Mutations in a minibinder against a Leptospira ribonuclease P protein

The target is the ribonuclease P protein component from an unclassified Leptospira.

Target sequence: MALKNPSTLRNKERIRGLFSGSNKISKYPITLLFRANGGLDTEILYCSDKTSQNAVQRNRTKRILRALVRENKDKIPDQMDIAIISKREIEDLDFTQRVELLASLLSKISQ

Starting binder sequence: EYKYSYEEAKEEVLRLLRERLSEEDFNELVKVNPEELDVEKQFKGVGLPNLEQIEEFVDELIEAYEEYKKKKAQ

Structure prediction before any mutation:
Amino acid sequence: MALKNPSTLRNKERIRGLFSGSNKISKYPITLLFRANGGLDTEILYCSDKTSQNAVQRNRTKRILRALVRENKDKIPDQMDIAIISKREIEDLDFTQRVELLASLLSKISQ
Amino acid sequence: EYKYSYEEAKEEVLRLLRERLSEEDFNELVKVNPEELDVEKQFKGVGLPNLEQIEEFVDELIEAYEEYKKKKAQ
């Protein structure tokens, strides 16, 4: 059975919980916020950092992050709420570097 | 799964925008967001999109346009 892409986290209380009291790990230019969600499917919120300058850059950053999650489906932990936050500078890396960067961060969640 | 060429994706984006917006809003969105409608530029380095990615992109375009309208009205 093929791995599913995680659904987008949309629940306002769960989002608030992530930003108010969760675990945080970073490797420039990506930051992950994460916390166990009590047995629900993993859902992911995609964020562009506030330092992004315009809507085009913000939307492109989020689109890049979604693609990286698709490439790392086998590394996504179960039963987790995750926010993936990135600065625009993710665009300065090539695709392979981006995929490996997210994989490295995801491996730290399971430690 | 089916991957759209950039030309096909742009056509599908425009179709979905027309479906979801009034004619007035569609015409204004296309006018104010020309660079964002450049699908090849927006997906550069990401790869050719599937339908789910196109639908997400359309949602983003509409959200950005709604923000533009809100700020313009203030």

All structures and effects described here are a model's predictions rather than measurements, and real binding may differ.

The first variant changes L to F at binder position 61, in helix 4, and is expected to be a stronger binder. The starting design has no reliable placement on the target, and F61 makes no consistent contact here, so contacts do not explain the gain. This variant becomes the baseline, the design that subsequent mutations are made on and compared with.

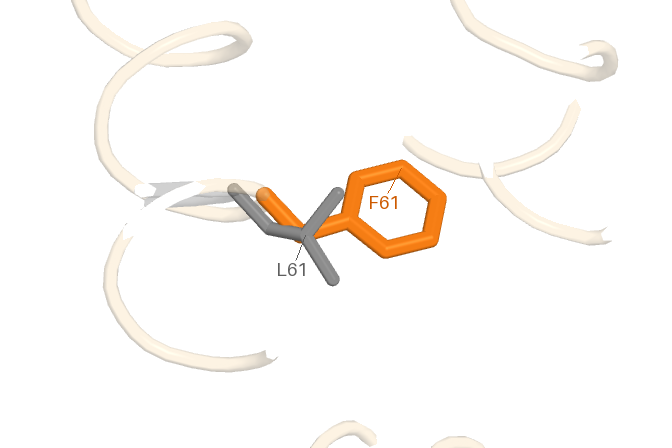
L to F at position 61, with the old side chain gray and the new one orange; target residues, blue when drawn, are out of range here. These views use one predicted model apiece and draw its polar contacts as dashes; the text follows the consensus of the predictions, so the two can differ.

Changing N to F at position 33, F to L at 57 and E to D at 60 together also comes out ahead in the prediction. Loop residue F33 only grazes target N54, and in helix 4, L57 sits more lightly against target R63 than the phenylalanine does. D60 keeps the salt bridge to target R63, loses the one to R66, and lies against V56 and N59. Elsewhere, binder E36 gains hydrogen bonds to target N54 and Q57, and binder Q42 to target R63. No single mutation can take the credit, and all are carried forward.

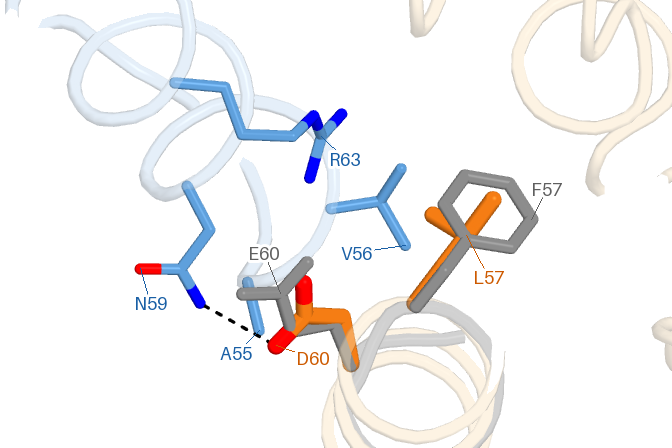
E to D at 60 and F to L at 57 beside target A55, V56, N59 and R63, with the old binder superposed on the new pose.

E to D at position 63, in helix 4, is expected to hurt badly. The glutamate rests against target A55 and pairs with R58, whereas the aspartate variant cannot be placed with confidence. The charge is unchanged, so reach probably matters. E63 stays.

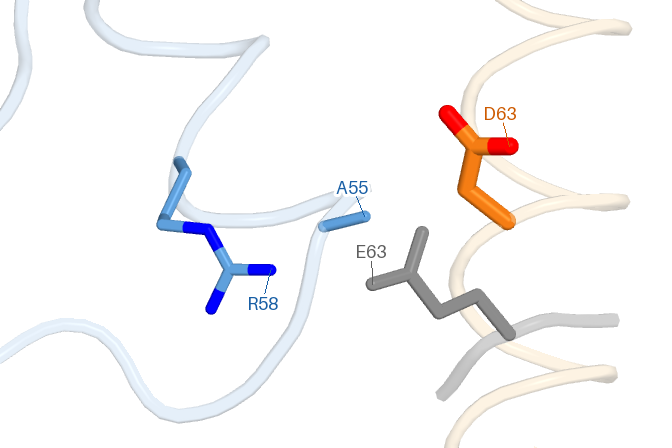
E to D at position 63, with target A55 and R58.

With F to Y at position 61, the variant scores far below the baseline and is dropped. By now F61 lies against target V56, and tyrosine does too. The contacts show no difference, though the hydroxyl may be costly to bury.

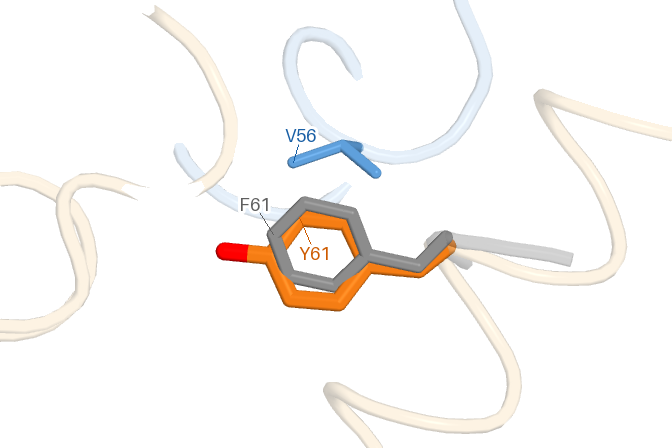
F to Y at position 61, next to target V56.

For E to K at loop position 36, the predicted effect is strongly negative. Binder E36 hydrogen bonds to target N54 and Q57 and leans on V56; with lysine, no convincing complex forms. A positive charge plausibly suits this arginine-rich surface poorly, and the glutamate is retained.

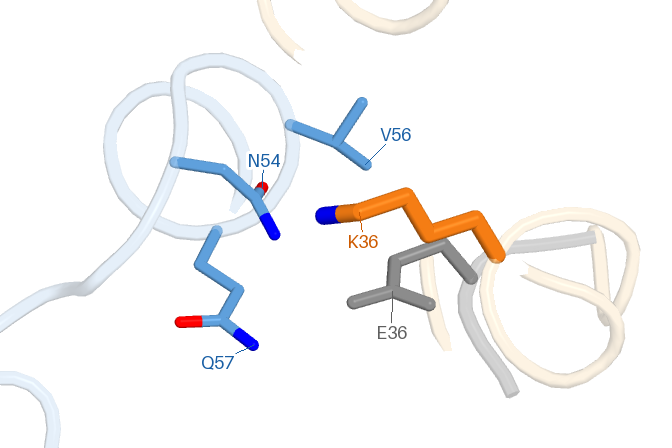
E to K at position 36, overlaid on the earlier pose with target N54, V56 and Q57.

Pairing K to E at position 44 with D to E at 60 is expected to help. Loop residue K44 merely brushes target R60 and R98, which share its charge, while E44 forms a salt bridge with R60. The restored E60 still lies against target V56 and N59 and pairs with R63, and binder E67 gains a hydrogen bond to the backbone of target A55. The charge reversal is an appealing explanation, but it is not isolated here. Both mutations enter the baseline.

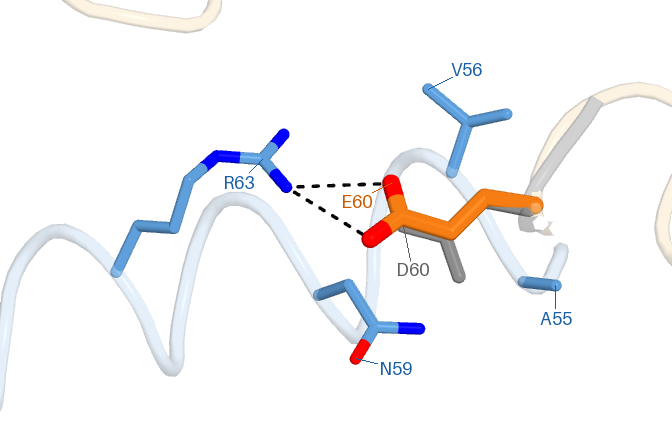
D to E at position 60, among target A55, V56, N59 and R63.

E to P at position 36 is expected to give a much weaker binder. Proline cannot reproduce the side-chain hydrogen bonds to target N54 and Q57 and may also distort the loop. The binder's placement becomes uncertain, and the mutation is discarded.

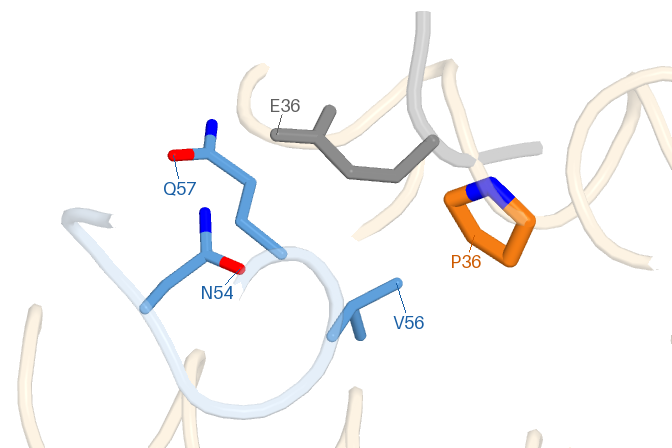
E to P at position 36, overlaid on the earlier pose with target N54, V56 and Q57.

E to K at position 24, in helix 2, scores about level with the baseline. Neither side chain makes lasting contact with the target, which probably explains why the charge matters so little. The baseline keeps E24.

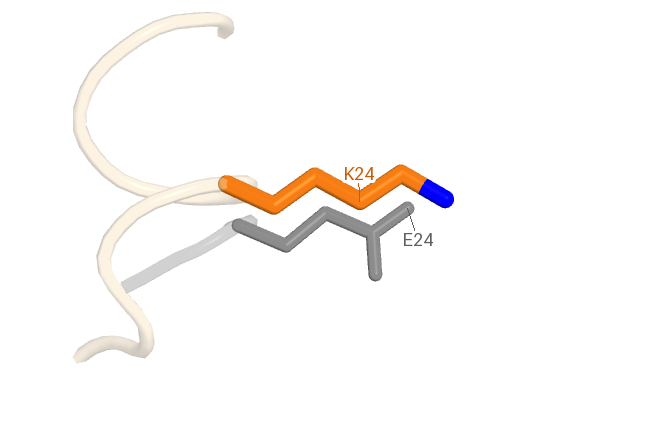
E to K at position 24, with no target residue near enough to draw.

L to P at loop position 48 comes out ahead in the prediction and is kept. Neither residue engages the target steadily, but the backbone of nearby binder G45 gains a hydrogen bond to target R70, while binder V46 comes away from target R63. Proline may act indirectly, by restricting the loop's shape.

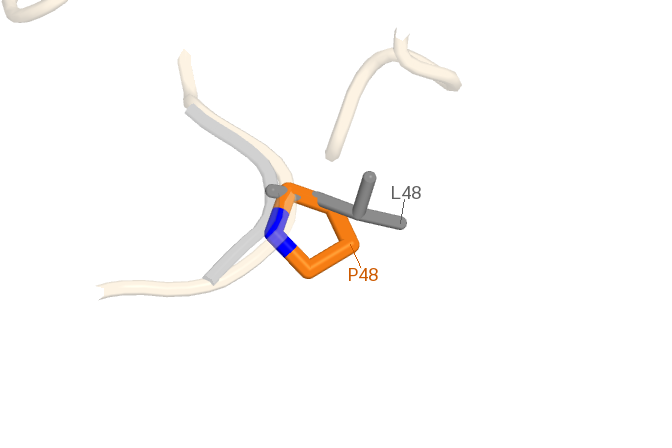
L to P at position 48, with no target residue in range.

Replacing Q with L at position 42, in helix 3, has a large negative predicted effect. Glutamine hydrogen bonds to target R63, whereas leucine only nestles against target V56 and R60. The hydrogen bonds from binder G45 and E67 disappear too. Nonpolar contact seems a poor substitute for this polar network, and Q42 remains.

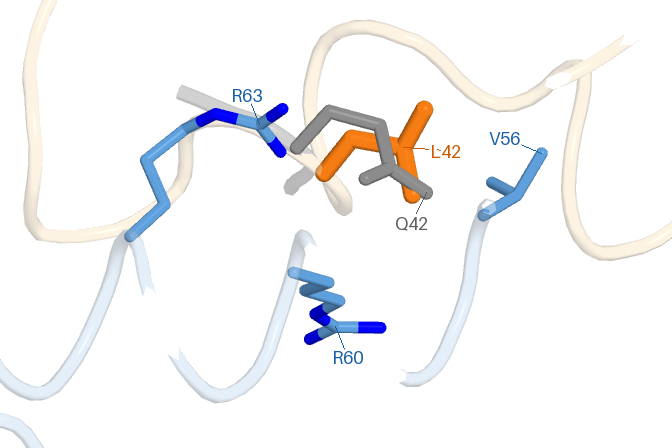
Q to L at position 42, with target V56, R60 and R63.

E to Y at position 36 scores far below the baseline and is set aside. Tyrosine still meets target V56 but hydrogen bonds to N59 instead of N54 and Q57. The binder shifts, losing the salt bridge its E44 now makes with target R98 and the bond from its G45 to target R70. The new contacts apparently do not compensate.

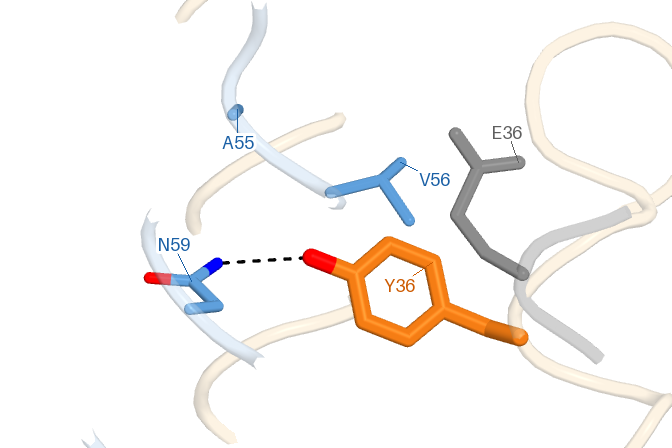
E to Y at position 36 near target A55, V56 and N59, with the old binder superposed on the new pose.

A variant combining G to M at position 45, E to Q at 60 and E to D at 63 is expected to be a far weaker binder. It has no dependable docking arrangement and is not kept. The mutations add bulk where the loop meets target R70, neutralize a partner of target R63 and shorten a partner of target R58. D63 is already damaging alone, so the other two cannot be judged.

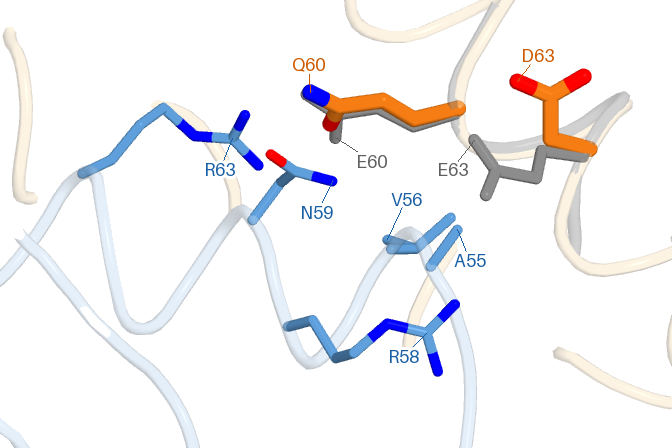
E to Q at 60 and E to D at 63, overlaid on the earlier pose with target A55, V56, R58, N59 and R63.

E to Q at position 36 with E to V at 60 comes out far behind in the prediction. Q36 touches target V56 but loses the hydrogen bonds to N54 and Q57. V60 fits against target A55, V56 and N59 but cannot form the salt bridge to R63. Either loss could be responsible, and both glutamates stay.

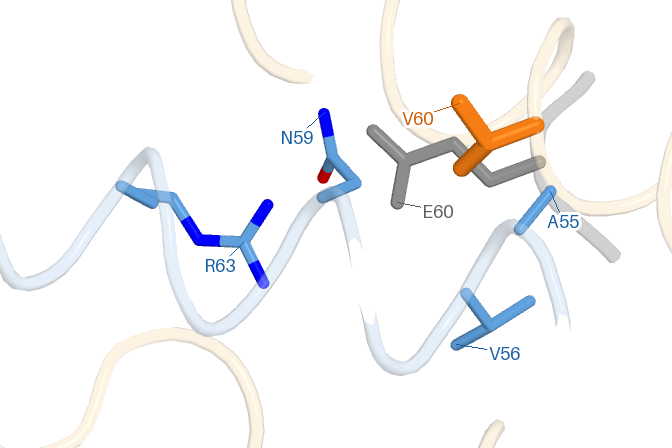
E to V at position 60, with target A55, V56, N59 and R63.

Together, Y to F at position 4, E to D at 60 and A to V at 64 are expected to hurt greatly. Loop position 4 has no stable target contact either way. D60 pairs with target R63 and R66 but leaves V56 and N59, and V64, in helix 4, loses alanine's fit against target N54. The binder shifts, perhaps because valine crowds the helix contact, though the cause is not isolated. None is adopted.

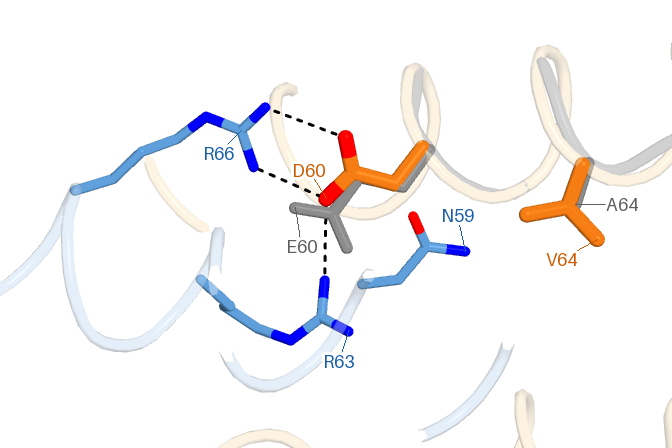
E to D at 60 and A to V at 64 near target N59, R63 and R66, with the old binder superposed on the new pose.

A to I at position 64, on its own, scores far below the baseline. Alanine tucks against target N54, and with isoleucine the model finds no trustworthy placement. There is probably too little room for a branched side chain, so A64 is retained.

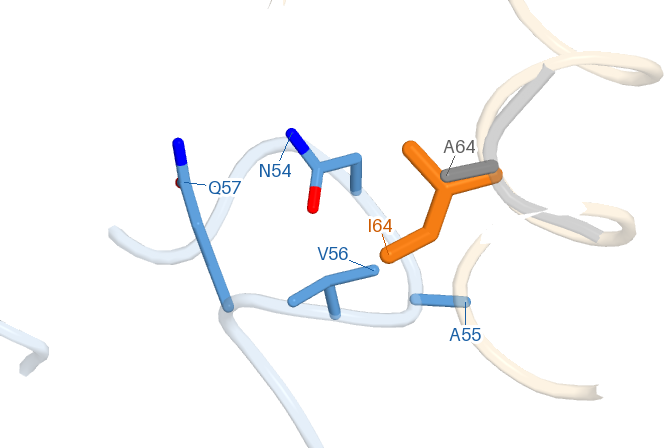
A to I at position 64, overlaid on the earlier pose with target N54, A55, V56 and Q57.

The predicted effect of E to A at position 36 is strongly negative, and the baseline stands. Alanine loses hold of target N54, V56 and Q57, and the binder moves, giving up its links to target R70 and R98. Since even a small neutral residue fares poorly, the common problem at this position appears to be losing glutamate's own interactions.

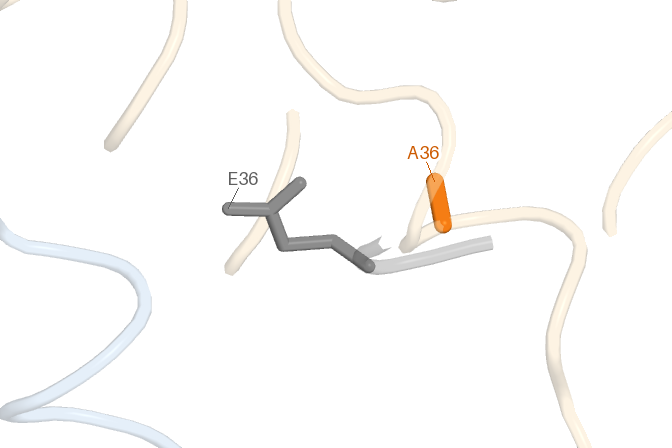
E to A at position 36, with the old binder superposed on the new pose and no target residue close enough to draw.

Changing E to A at position 60, A to R at 64 and E to Y at 67, all in helix 4, is expected to give a weaker binder. A60 and R64 still lie against the target around V56, but the salt bridge from position 60 to target R63 is gone, and Y67 loses glutamate's bonds to target A55 and R58. Losing acids while adding an arginine probably fits this basic surface poorly, though the effects cannot be separated. The variant is dropped.

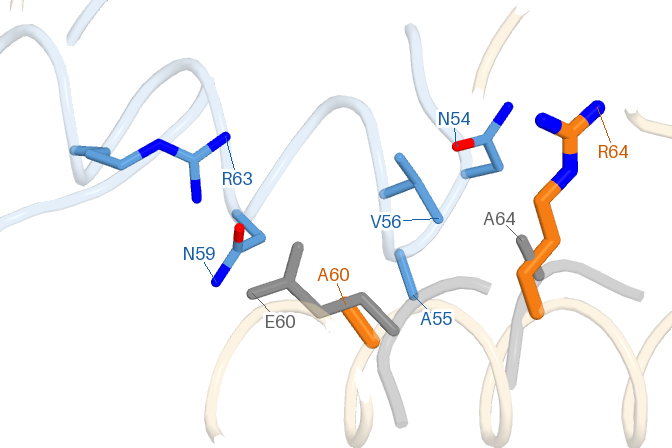
E to A at 60 and A to R at 64, with target N54, A55, V56, N59 and R63.

E to Q at position 44 comes out far behind in the prediction. Glutamate forms salt bridges with target R60 and R98, which the similarly sized glutamine only skims. This points to the charge itself, and E44 is kept.

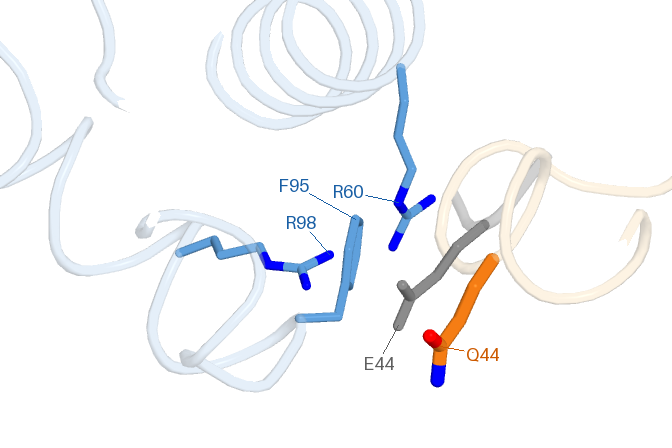
E to Q at position 44, with target R60, F95 and R98.

K to Y at position 41, in helix 3, is expected to hurt severely and is not adopted. Tyrosine preserves the backbone hydrogen bond to target R60, adds packing there and hydrogen bonds to target E91. These contacts do not account for the decline.

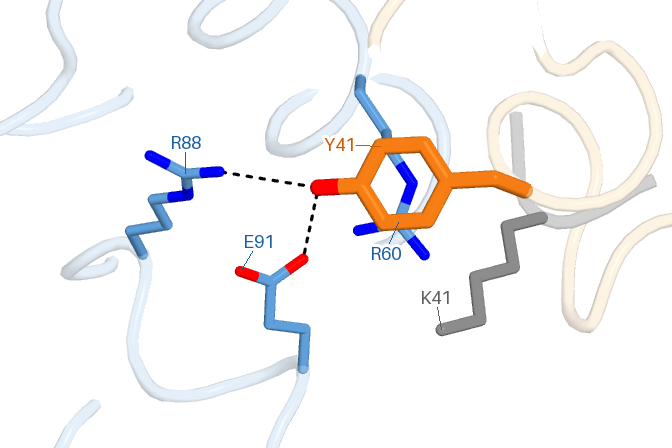
K to Y at position 41, with target R60, R88 and E91.

The best design overall carries N to F at position 33, K to E at 44, L to P at 48, F to L at 57 and L to F at 61, with position 60 back at its original glutamate. It has a confidently modelled interface and is expected to be a much stronger binder than the starting design.

Final binder sequence: EYKYSYEEAKEEVLRLLRERLSEEDFNELVKVFPEELDVEKQFEGVGPPNLEQIEELVDEFIEAYEEYKKKKAQ

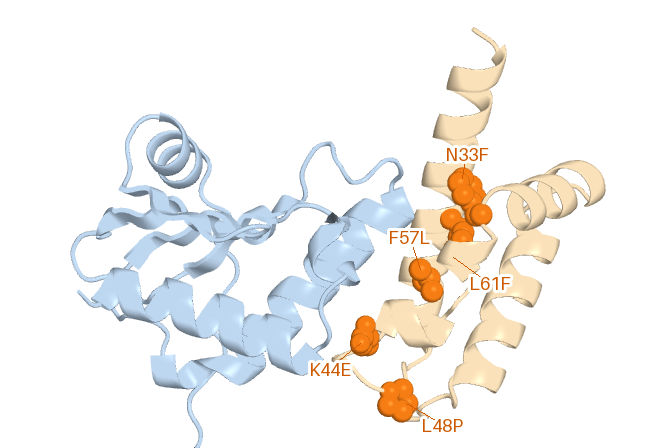
The final complex, with the target pale blue, the binder pale orange and the side chains that differ from the start as orange spheres.

For this target, the predictions favor a binder that presents acids with enough reach to a surface rich in arginine. Binder E44 pairs with target R60 and R98, binder E63 and E67 with target R58, binder E60 with target R63, and binder E35 with target R88. Single mutations support the need for charge at 44 and length at 63, while 60 and 67 change only in combinations and 35 is untested. Binder E36, which hydrogen bonds to target N54 and Q57, is preferred over every replacement tried.

Around these acids, the predictions favor a hydrogen-bonding glutamine at 42, a phenylalanine at 61 against target V56, and a small alanine at 64 against target N54. Binder F43 rests on target R63, and the backbones of binder K41 and G45 meet target R60 and R70 respectively, the latter perhaps aided by proline at 48. The changes they argue against are neutralizing or shortening the key glutamates, trading polar bonds for nonpolar contact, adding branched bulk at 64, and placing tyrosine at 41 or 61.